Target, an ESAT-6-like protein from Chloroflexota: MMGDLESLMKNNIQADYEILEEAARLFYRQSDDLDQLRRRMIKCMEALEHNGWWGKGADAFYREMDLHVLPTLRRLIDALGSAGWTTRKSADIFADAEDEASDFFRLKK

Starting antibody Fv: VH: EVQLLESGGGLVQPGGSLRLSCAASGFTFSLRVMNWVRQAPGKGLEWVSSISSSSKYIYYADSLKGRFTISRDNSKNTLYLQMNSLRAEDTAVYYCARATVTGKIIWGQGTLVTVSS VL: QSVLTQPPSASGTPGQRVTISCTGTSSNIGRHNERSWYQQLPGTAPKLLIYGNNKRPSGVPNRFSGSKSGTSASLAISGLRSEDFADYYCGTTEGPPFRLVFGGGTRLEIK

Co-folded model of the target and the binder:
């Protein structure tokens, strides 16, 4: 019975860690995808300006993108990356706690 | 005690291959991201590759250009690095490392790979 | 990819305090990357001194301390001893993808 419970607990712990790894990867992937989008948007804006799209409407568009849209997108990119990092850190904390519990019993003997 | 013990280093000719192994003990290997880090003689530390706990996510330094393959066998608590098409610049001590995102790294003792004629 | 910049060398006398700097880019800070420090004695593998900016693992004396402000991190070693002669590396973890980044190392001389 104790051996069966220990094996079941190990399987649950392993599955939880794999879920955390997957979640962290998804956050990182979304952050990276948005950063690629941001870079493409900047290239498109540079191409429009370089090819002579100027005037009151164009100037207003460039200003709105530079002052509000692109900085806001950058903040979202950073928040998603931070979420990925925090998720990875949580997985590491659980693994450390599991190993420390094992070391505690071994050292105390 | 947590231990990482690398093996498989040695002298090899350019263009040759080596497989490094890292035997892990004293922790739950199957829950940890594992890494290879190398250090050329007289030089600094250079990250080589990382592998996730289930091998689902694998990353390499750009400088390797597909010549190295990281793998693991969680049933044997062993990390591997298959190195192919070896070059003189691959000469280094190769360290097995268990790392967290906070930089809490446990280092092996290293195994020397020398690539020369 | 981030670059961590350390001075190539530092020196001090026994009993004194020395600090070693490690400067990264603002993009590292925006992704909450934490700094770490490793000691490498001549002919040996690196050894963990500090993780998570300022945390010491079991077995590392409290005369080793770490701090971080903005893009810059520091390792402070007080009460210098002759056995502190070593190379010191700072590091961080970056994602995506997950990877380790190391500074160039600082050779500490004890005079």
């Amino acid at each position: 019975m104790m051996g069966d419970l220990e094996s079941l607990m190990k399987n649950n712990i392993q599955a939880d860690y794999e879920i955390l790894e997957e979640a962290a990867r998804l956050f990182y992937r979304q952050s990276d995808d948005l950063d690629q989008l941001r870079r493409r948007m900047i290239k498109c804006m540079e191409a429009l300006e370089h090819n002579g799209w100027w005037g009151k409407g164009a100037d207003a568009f460039y200003r709105e993108m530079d002052l509000h849209v692109l900085p806001t997108l950058r903040r979202l990119i950073d928040a998603l990356g931070s979420a990925g990092w925090t998720t990875r850190k949580s997985a590491d904390i659980f693994a450390d706690a599991e190993d420390e519990a094992s070391d505690f019993f071994r050292l105390k003997k | 005690e947590v231990q990482l013990l690398e093996s498989g280093g040695g002298l090899v000719q350019p263009g040759g291959s080596l497989r490094l192994s890292c035997a892990a003990s004293g922790f739950t290997f199957s829950l940890r991201v594992m890494n290879w880090v190398r250090q050329a003689p007289g030089k600094g530390l250079e990250w080589v590759s990382s592998i996730s706990s289930s091998s689902k996510y694998i990353y390499y330094a750009d400088s390797l250009k597909g010549r190295f393959t990281i793998s693991r066998d969680n049933s044997k608590n062993t990390l591997y690095l298959q190195m192919n098409s070896l070059r003189a610049e691959d000469t280094a001590v190769y360290y097995c490392a268990r790392a967290t995102v906070t930089g809490k790294i446990i280092w092996g003792q290293g195994t020397l790979v020398t690539v020369s004629s | 990819q981030s670059v961590l910049t350390q001075p190539p060398s530092a020196s001090g006398t026994p009993g004194q305090r020395v600090t070693i700097s490690c400067t990264g880019t603002s993009s590292n800070i925006g992704r909450h990357n934490e700094r770490s420090w490793y000691q490498q004695l001549p002919g040996t593998a690196p050894k963990l001194l500090i993780y998570g900016n300022n945390k010491r693992p079991s077995g590392v004396p409290n005369r080793f301390s770490g701090s971080k402000s903005g893009t810059s991190a520091s390792l402070a070693i007080s009460g210098l001893r002759s056995e502190d002669f070593a190379d010191y590396y700072c590091g961080t973890t970056e994602g995506p993808p997950f990877r380790l980044v190391f500074g160039g190392g600082t050779r500490l001389e004890i005079k």

The site is helical. It has an acidic stretch (Glu18, Glu21, Glu22), a patch where Trp85 lies beside Arg88 and Lys89, and a second acidic stretch (Asp92, Asp96, Asp99). Numbering is sequential along each chain. Antibody residues are labelled heavy-chain or light-chain, and unlabelled residues belong to the target. All structures and binding effects here are computed, and none is measured. Each mutant is compared with the reference, meaning the best design so far, initially the starting Fv.

Take heavy-chain Ser30His/Thr100Tyr first. The serine hydrogen-bonds to Gln14 through backbone and side chain, and the threonine rests on Asp92. Against the target, the prediction is a loss in affinity. The tyrosine adds a hydrogen bond to Asp96, but the histidine keeps only the backbone bond, and packing on Trp85 and Lys89 thins. Either larger side chain could be disturbing the fit.

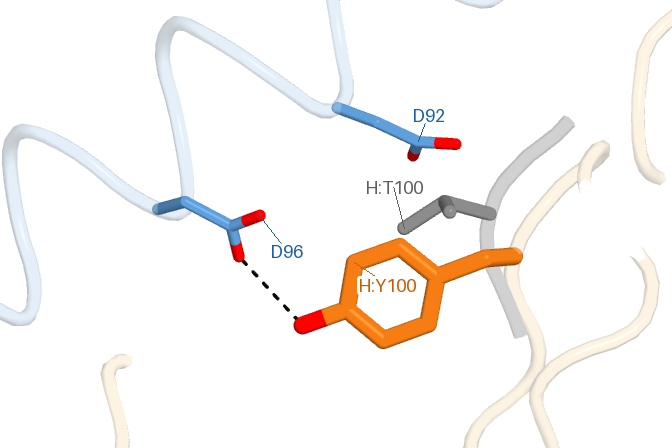
Heavy-chain Thr100Tyr by Asp92 and Asp96, with the old side chain gray, the new one orange and target residues blue. Here and below, any dashes link polar atoms that lie close in one sampled model; the text goes by what most predictions agree on, which may be fewer bonds.

Light-chain Arg31Ile replaces a CDR-L1 arginine that only grazes Ser31, Asp78, Gly81 and Trp85. This mutant is expected to associate about as readily as the reference. Isoleucine settles against Asp78, and in this pose there seems to be little to lose.

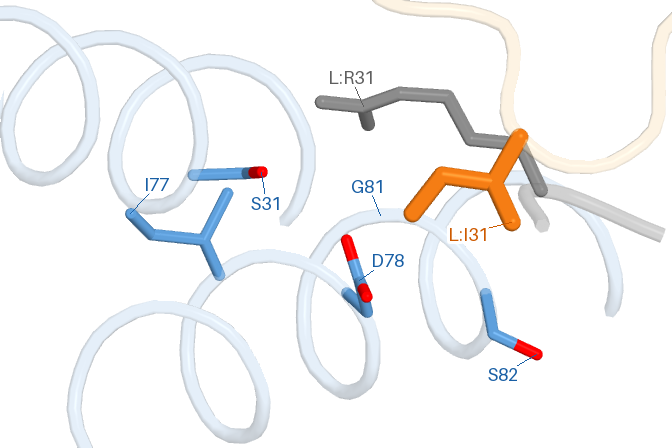
Light-chain Arg31Ile near Ser31, Asp78 and Gly81.

Light-chain Gly30Asn/Arg31Lys changes the same arginine and a glycine that brushes Asp78. The mutant probably binds about as strongly. Lysine forms a salt bridge with Asp78, asparagine finds no lasting partner, and light-chain His32 leaves Trp85. Gain and loss may cancel.

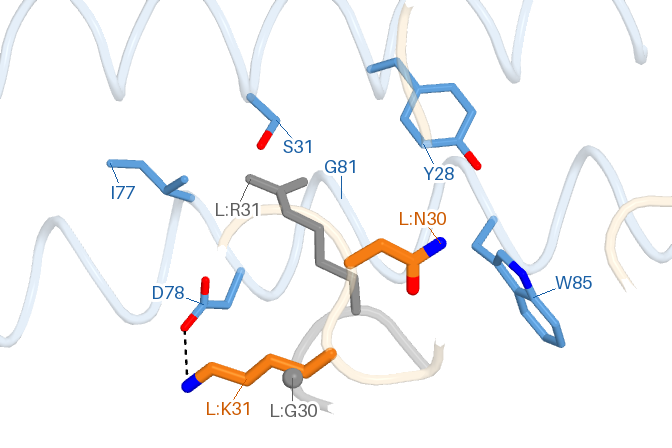
Light-chain Gly30Asn/Arg31Lys near Asp78, Gly81 and Trp85.

Heavy-chain Val33Arg alters a CDR-H1 valine in faint contact with Glu21 and Arg88. The computed call is that binding is down. The arginine pairs with Glu21 but sits near the like charge of Arg88, and heavy-chain Ser53 loses both its hydrogen bonds to Glu21. The salt bridge apparently costs more than it returns.

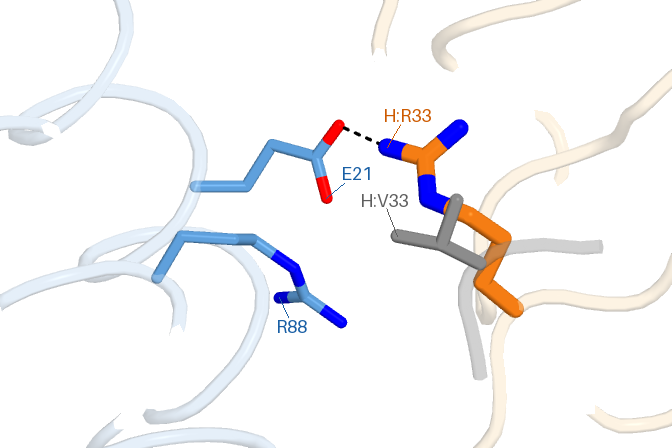
Heavy-chain Val33Arg with Glu21 and Arg88.

Heavy-chain Val101Asn changes the CDR-H3 residue that packs against Trp85, Arg88 and Lys89 while its backbone bonds to Asp92. Predicted affinity is severely compromised, and no reliable bound arrangement emerges. The indole and the aliphatic stems of the two basic residues likely form a greasy surface that suits an amide poorly.

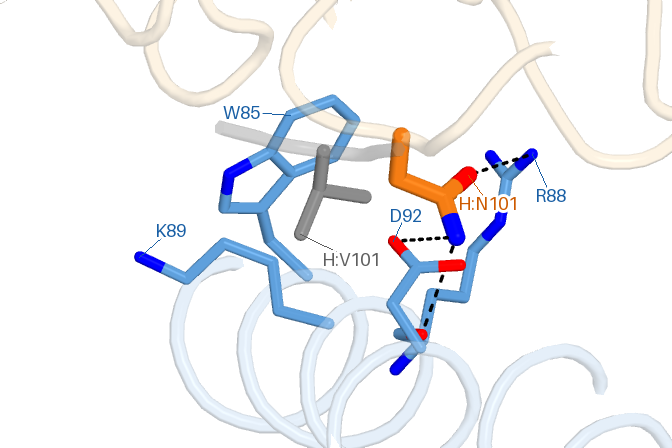
Heavy-chain Val101Asn with Trp85, Arg88, Lys89 and Asp92.

Heavy-chain Ser30Gly/Tyr57Leu removes the hydroxyl that bonds to Gln14 and the CDR-H2 ring lying on Arg25. The modelled result is essentially no change in affinity. Glycine retains the backbone bond and leucine still covers Arg25, which may be all this pose needs.

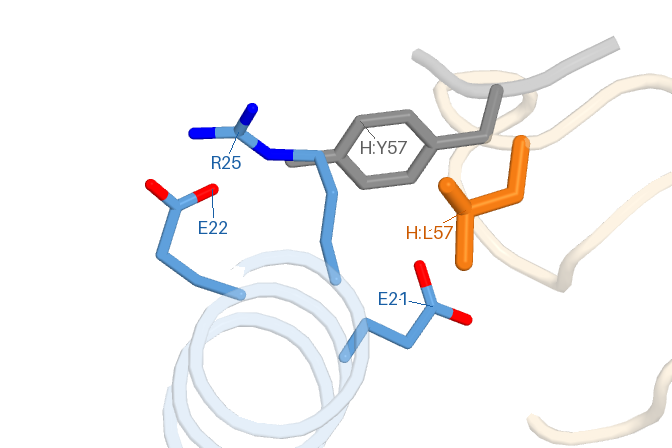
Heavy-chain Tyr57Leu near Glu21, Glu22 and Arg25.

Heavy-chain Val101Ile/light-chain Pro96Ser combines substitutions at the valine on the Trp85 patch and a CDR-L3 proline on Tyr28. This mutant is predicted to associate more readily, and it becomes the reference. Both new residues keep the old partners, while light-chain Glu34 loses its salt bridge to Lys89. An extra methylene may fill the patch better, or serine may relax its loop, but the two cannot be separated.

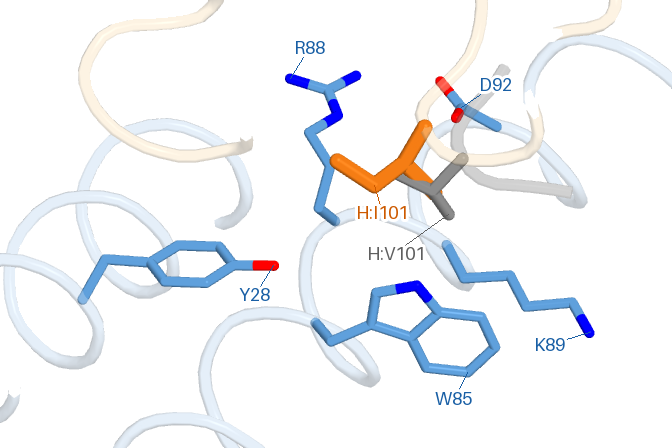
Heavy-chain Val101Ile among Trp85, Arg88, Lys89 and Asp92.

In heavy-chain Phe27Lys/light-chain Gly95Met, the original residues hardly reach Asp99 and Tyr28, respectively. The mutant probably binds about as strongly as the reference. Methionine packs against Ala24, Tyr28 and Arg88, and the lysine stays peripheral. Asp96 gains salt bridges, but light-chain Phe98 comes off Arg88 and heavy-chain Thr28 loses its backbone bond to Asp99, so this looks like an even trade.

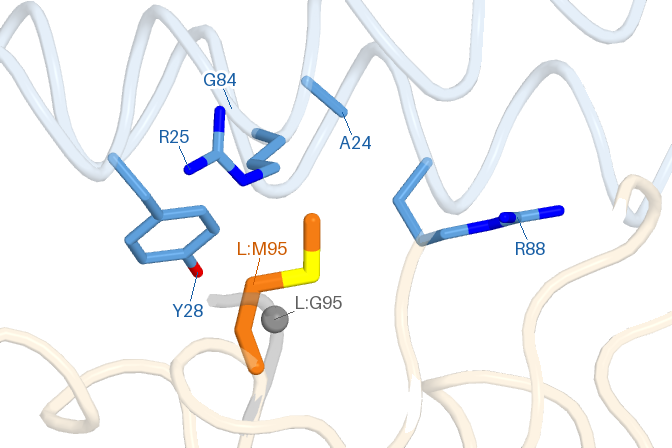
Light-chain Gly95Met near Ala24, Tyr28 and Arg88.

Heavy-chain Arg32Gly/Ile101Leu removes an arginine that lies on Ala95 and pairs with Asp96 and Asp99, and reshapes the side chain on the Trp85 patch. Here the predicted call is flat. The glycine only skims Tyr17. Leucine now meets Tyr17, Glu21 and Arg88, keeping the backbone bond to Asp92, and heavy-chain Thr102 moves onto Trp85. A shifted pose may compensate for the missing salt bridges.

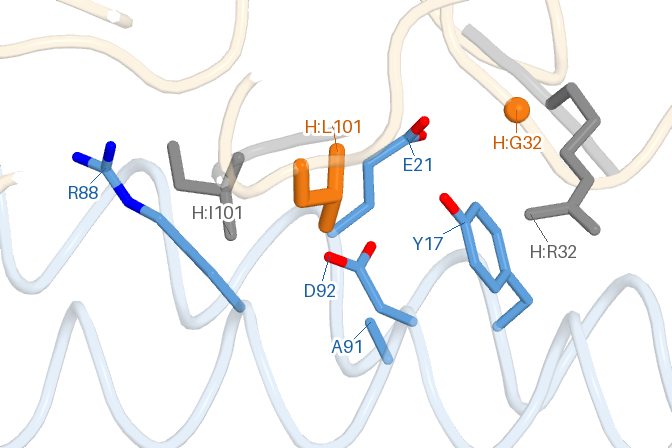
Heavy-chain Arg32Gly/Ile101Leu near Tyr17, Glu21, Arg88 and Asp92, with the old binder laid onto the new pose.

Heavy-chain Ile101Lys puts a charge where isoleucine packs against Trp85, Arg88 and Lys89. Computed affinity is badly compromised, with no convincing docked structure. Repulsion from the two basic residues is plausible, although the neutral asparagine result suggests that losing a compact hydrophobe is enough.

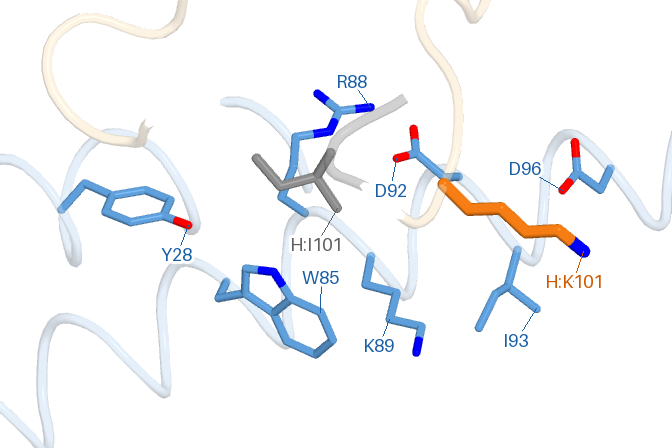
Heavy-chain Ile101Lys laid onto the earlier design's pose, near Trp85, Arg88, Lys89 and Asp92.

Heavy-chain Ser53Asp replaces a CDR-H2 serine that hydrogen-bonds twice to Glu21. The prediction is a large loss in affinity. Both bonds disappear, and the aspartate barely reaches Gln14, Tyr17 and Glu18. A hydroxyl can donate to a carboxylate, whereas a second carboxylate is presumably repelled.

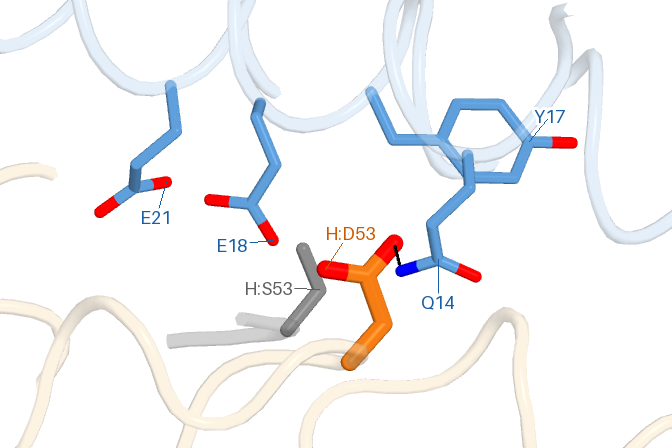
Heavy-chain Ser53Asp near Gln14, Tyr17, Glu18 and Glu21.

Heavy-chain Ile101Val/light-chain Arg31Leu restores valine on the Trp85 patch and removes an arginine that, in the current reference, packs on Tyr28 and Gly81, hydrogen-bonds to Ser31 and pairs with Asp32. The mutant is expected to associate less readily. Valine keeps the packing but lacks the backbone bond to Asp92, and leucine holds no steady contact. The arginine may matter more now that it is engaged, though either substitution could be responsible.

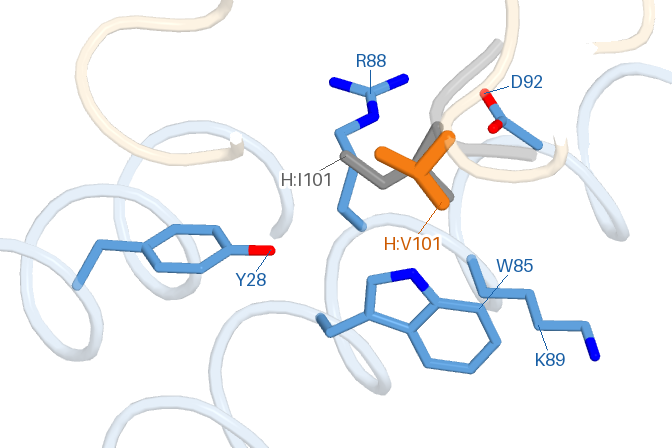
Heavy-chain Ile101Val with Trp85, Arg88, Lys89 and Asp92.

Light-chain Ile29Gly strips a CDR-L1 side chain that lightly touches Asp35, Arg74, Ile77 and Asp78. In the model this mutant binds more strongly, and it is the new reference. Glycine only grazes Asp78, so its own contacts do not explain the gain. Light-chain Arg31 acquires a backbone hydrogen bond to Trp85, suggesting that a trimmer, more flexible loop seats better.

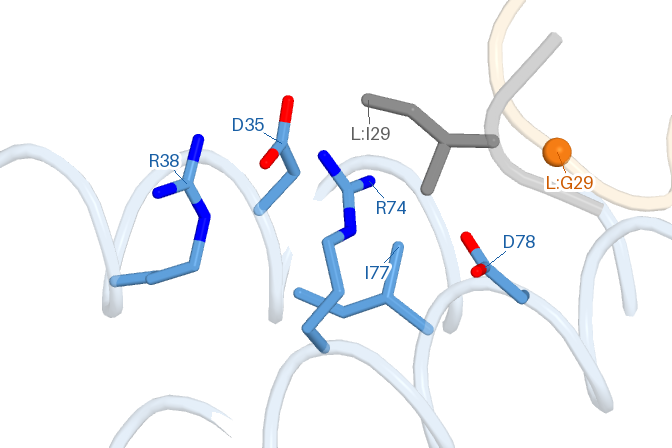
Light-chain Ile29Gly near Asp35, Arg74, Ile77 and Asp78.

Heavy-chain Leu31Phe/Ser54Leu enlarges two residues. The original leucine packs against Gln14, Tyr17, Ala95 and Glu98, with a backbone bond to Tyr17, and the serine hydrogen-bonds to Glu18. The computed call is down. Phenylalanine extends the packing to Ile13 and the new leucine rests on Glu18, but both hydrogen bonds go. Extra nonpolar contact seems a poor exchange for them.

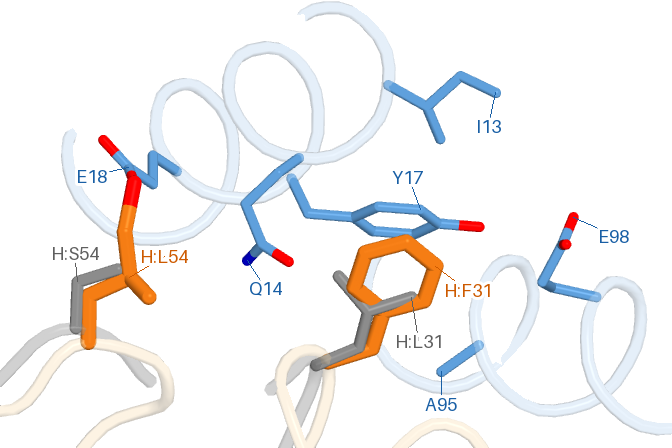
Heavy-chain Leu31Phe/Ser54Leu near Ile13, Gln14, Tyr17, Glu18, Ala95 and Glu98.

Light-chain Phe98Leu replaces a CDR-L3 ring that lies against Arg88. Predicted affinity is heavily compromised. Leucine scarcely reaches Arg88, and the backbone bonds from light-chain Gly30 to Ser82 and light-chain Arg31 to Trp85 are lost. The ring may provide a cation–π contact and also help position CDR-L1.

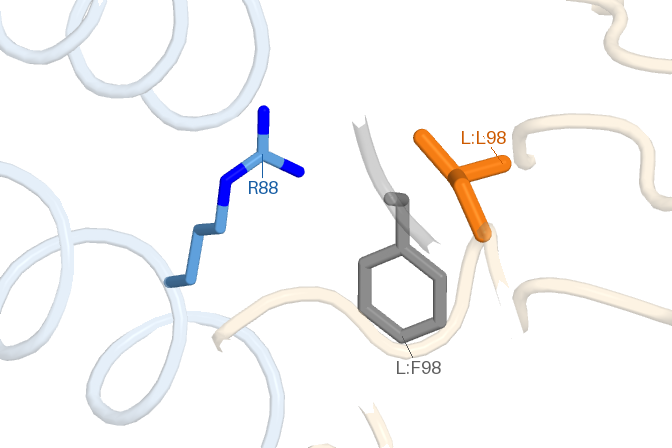
Light-chain Phe98Leu beside Arg88.

Heavy-chain Phe27Met/Tyr57Phe changes a phenylalanine at the fringe of Asp99 and a tyrosine that now both packs on and hydrogen-bonds to Glu22 and Arg25. The modelled outcome is a loss in affinity. Methionine stays marginal, and the new ring keeps the packing without the hydrogen bonds. The missing hydroxyl is the likelier cause, since leucine was tolerated in a pose without those bonds, but the methionine cannot be excluded.

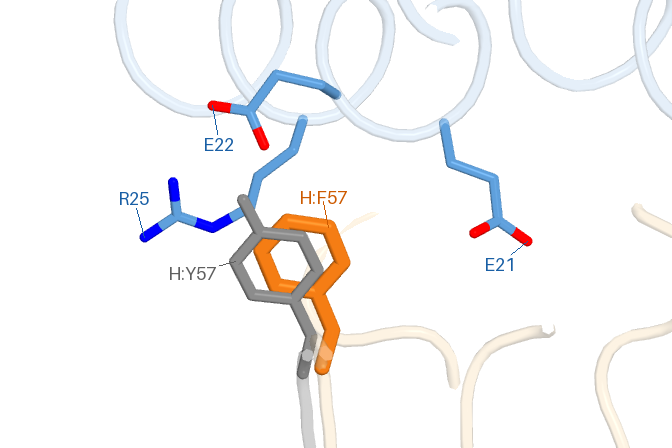
Heavy-chain Tyr57Phe near Glu21, Glu22 and Arg25.

The best design overall carries heavy-chain Val101Ile and light-chain Ile29Gly/Pro96Ser. It is predicted to bind far better than the starting Fv, with moderate confidence in the modelled interface.

Its sequence is: VH: EVQLLESGGGLVQPGGSLRLSCAASGFTFSLRVMNWVRQAPGKGLEWVSSISSSSKYIYYADSLKGRFTISRDNSKNTLYLQMNSLRAEDTAVYYCARATITGKIIWGQGTLVTVSS VL: QSVLTQPPSASGTPGQRVTISCTGTSSNGGRHNERSWYQQLPGTAPKLLIYGNNKRPSGVPNRFSGSKSGTSASLAISGLRSEDFADYYCGTTEGSPFRLVFGGGTRLEIK

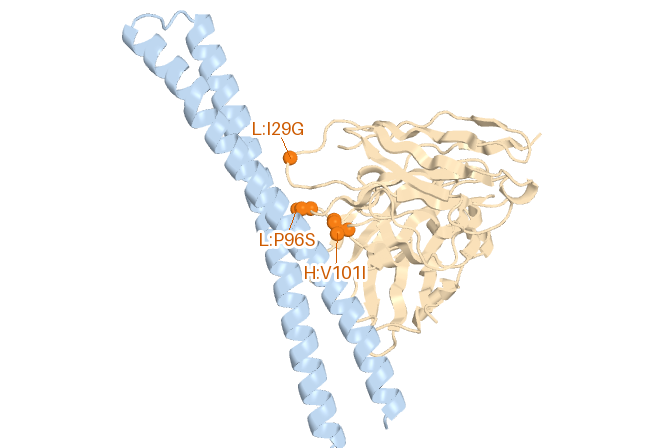
The final complex, with the target pale blue, the binder pale orange and side chains that differ from the start as orange spheres.

For this target, the predictions favor a branched aliphatic residue at heavy-chain 101 against Trp85, Arg88 and Lys89, an aromatic ring at light-chain 98 on Arg88, and a small hydrogen-bond donor at heavy-chain 53 facing Glu21. They also favor glycine at light-chain 29, which appears to help the neighbouring backbone meet the Trp85 helix. Evidence from paired substitutions more tentatively supports keeping light-chain Arg31 near Asp32, heavy-chain Leu31 on Tyr17, and the hydroxyls of heavy-chain Ser54 and Tyr57 by Glu18, Glu22 and Arg25.

They argue against polar or charged side chains at heavy-chain 101, an acid facing Glu21, and an arginine at heavy-chain 33 beside Arg88. Added bulk or a new salt bridge brings no predicted benefit here when it displaces existing hydrogen bonds or packing.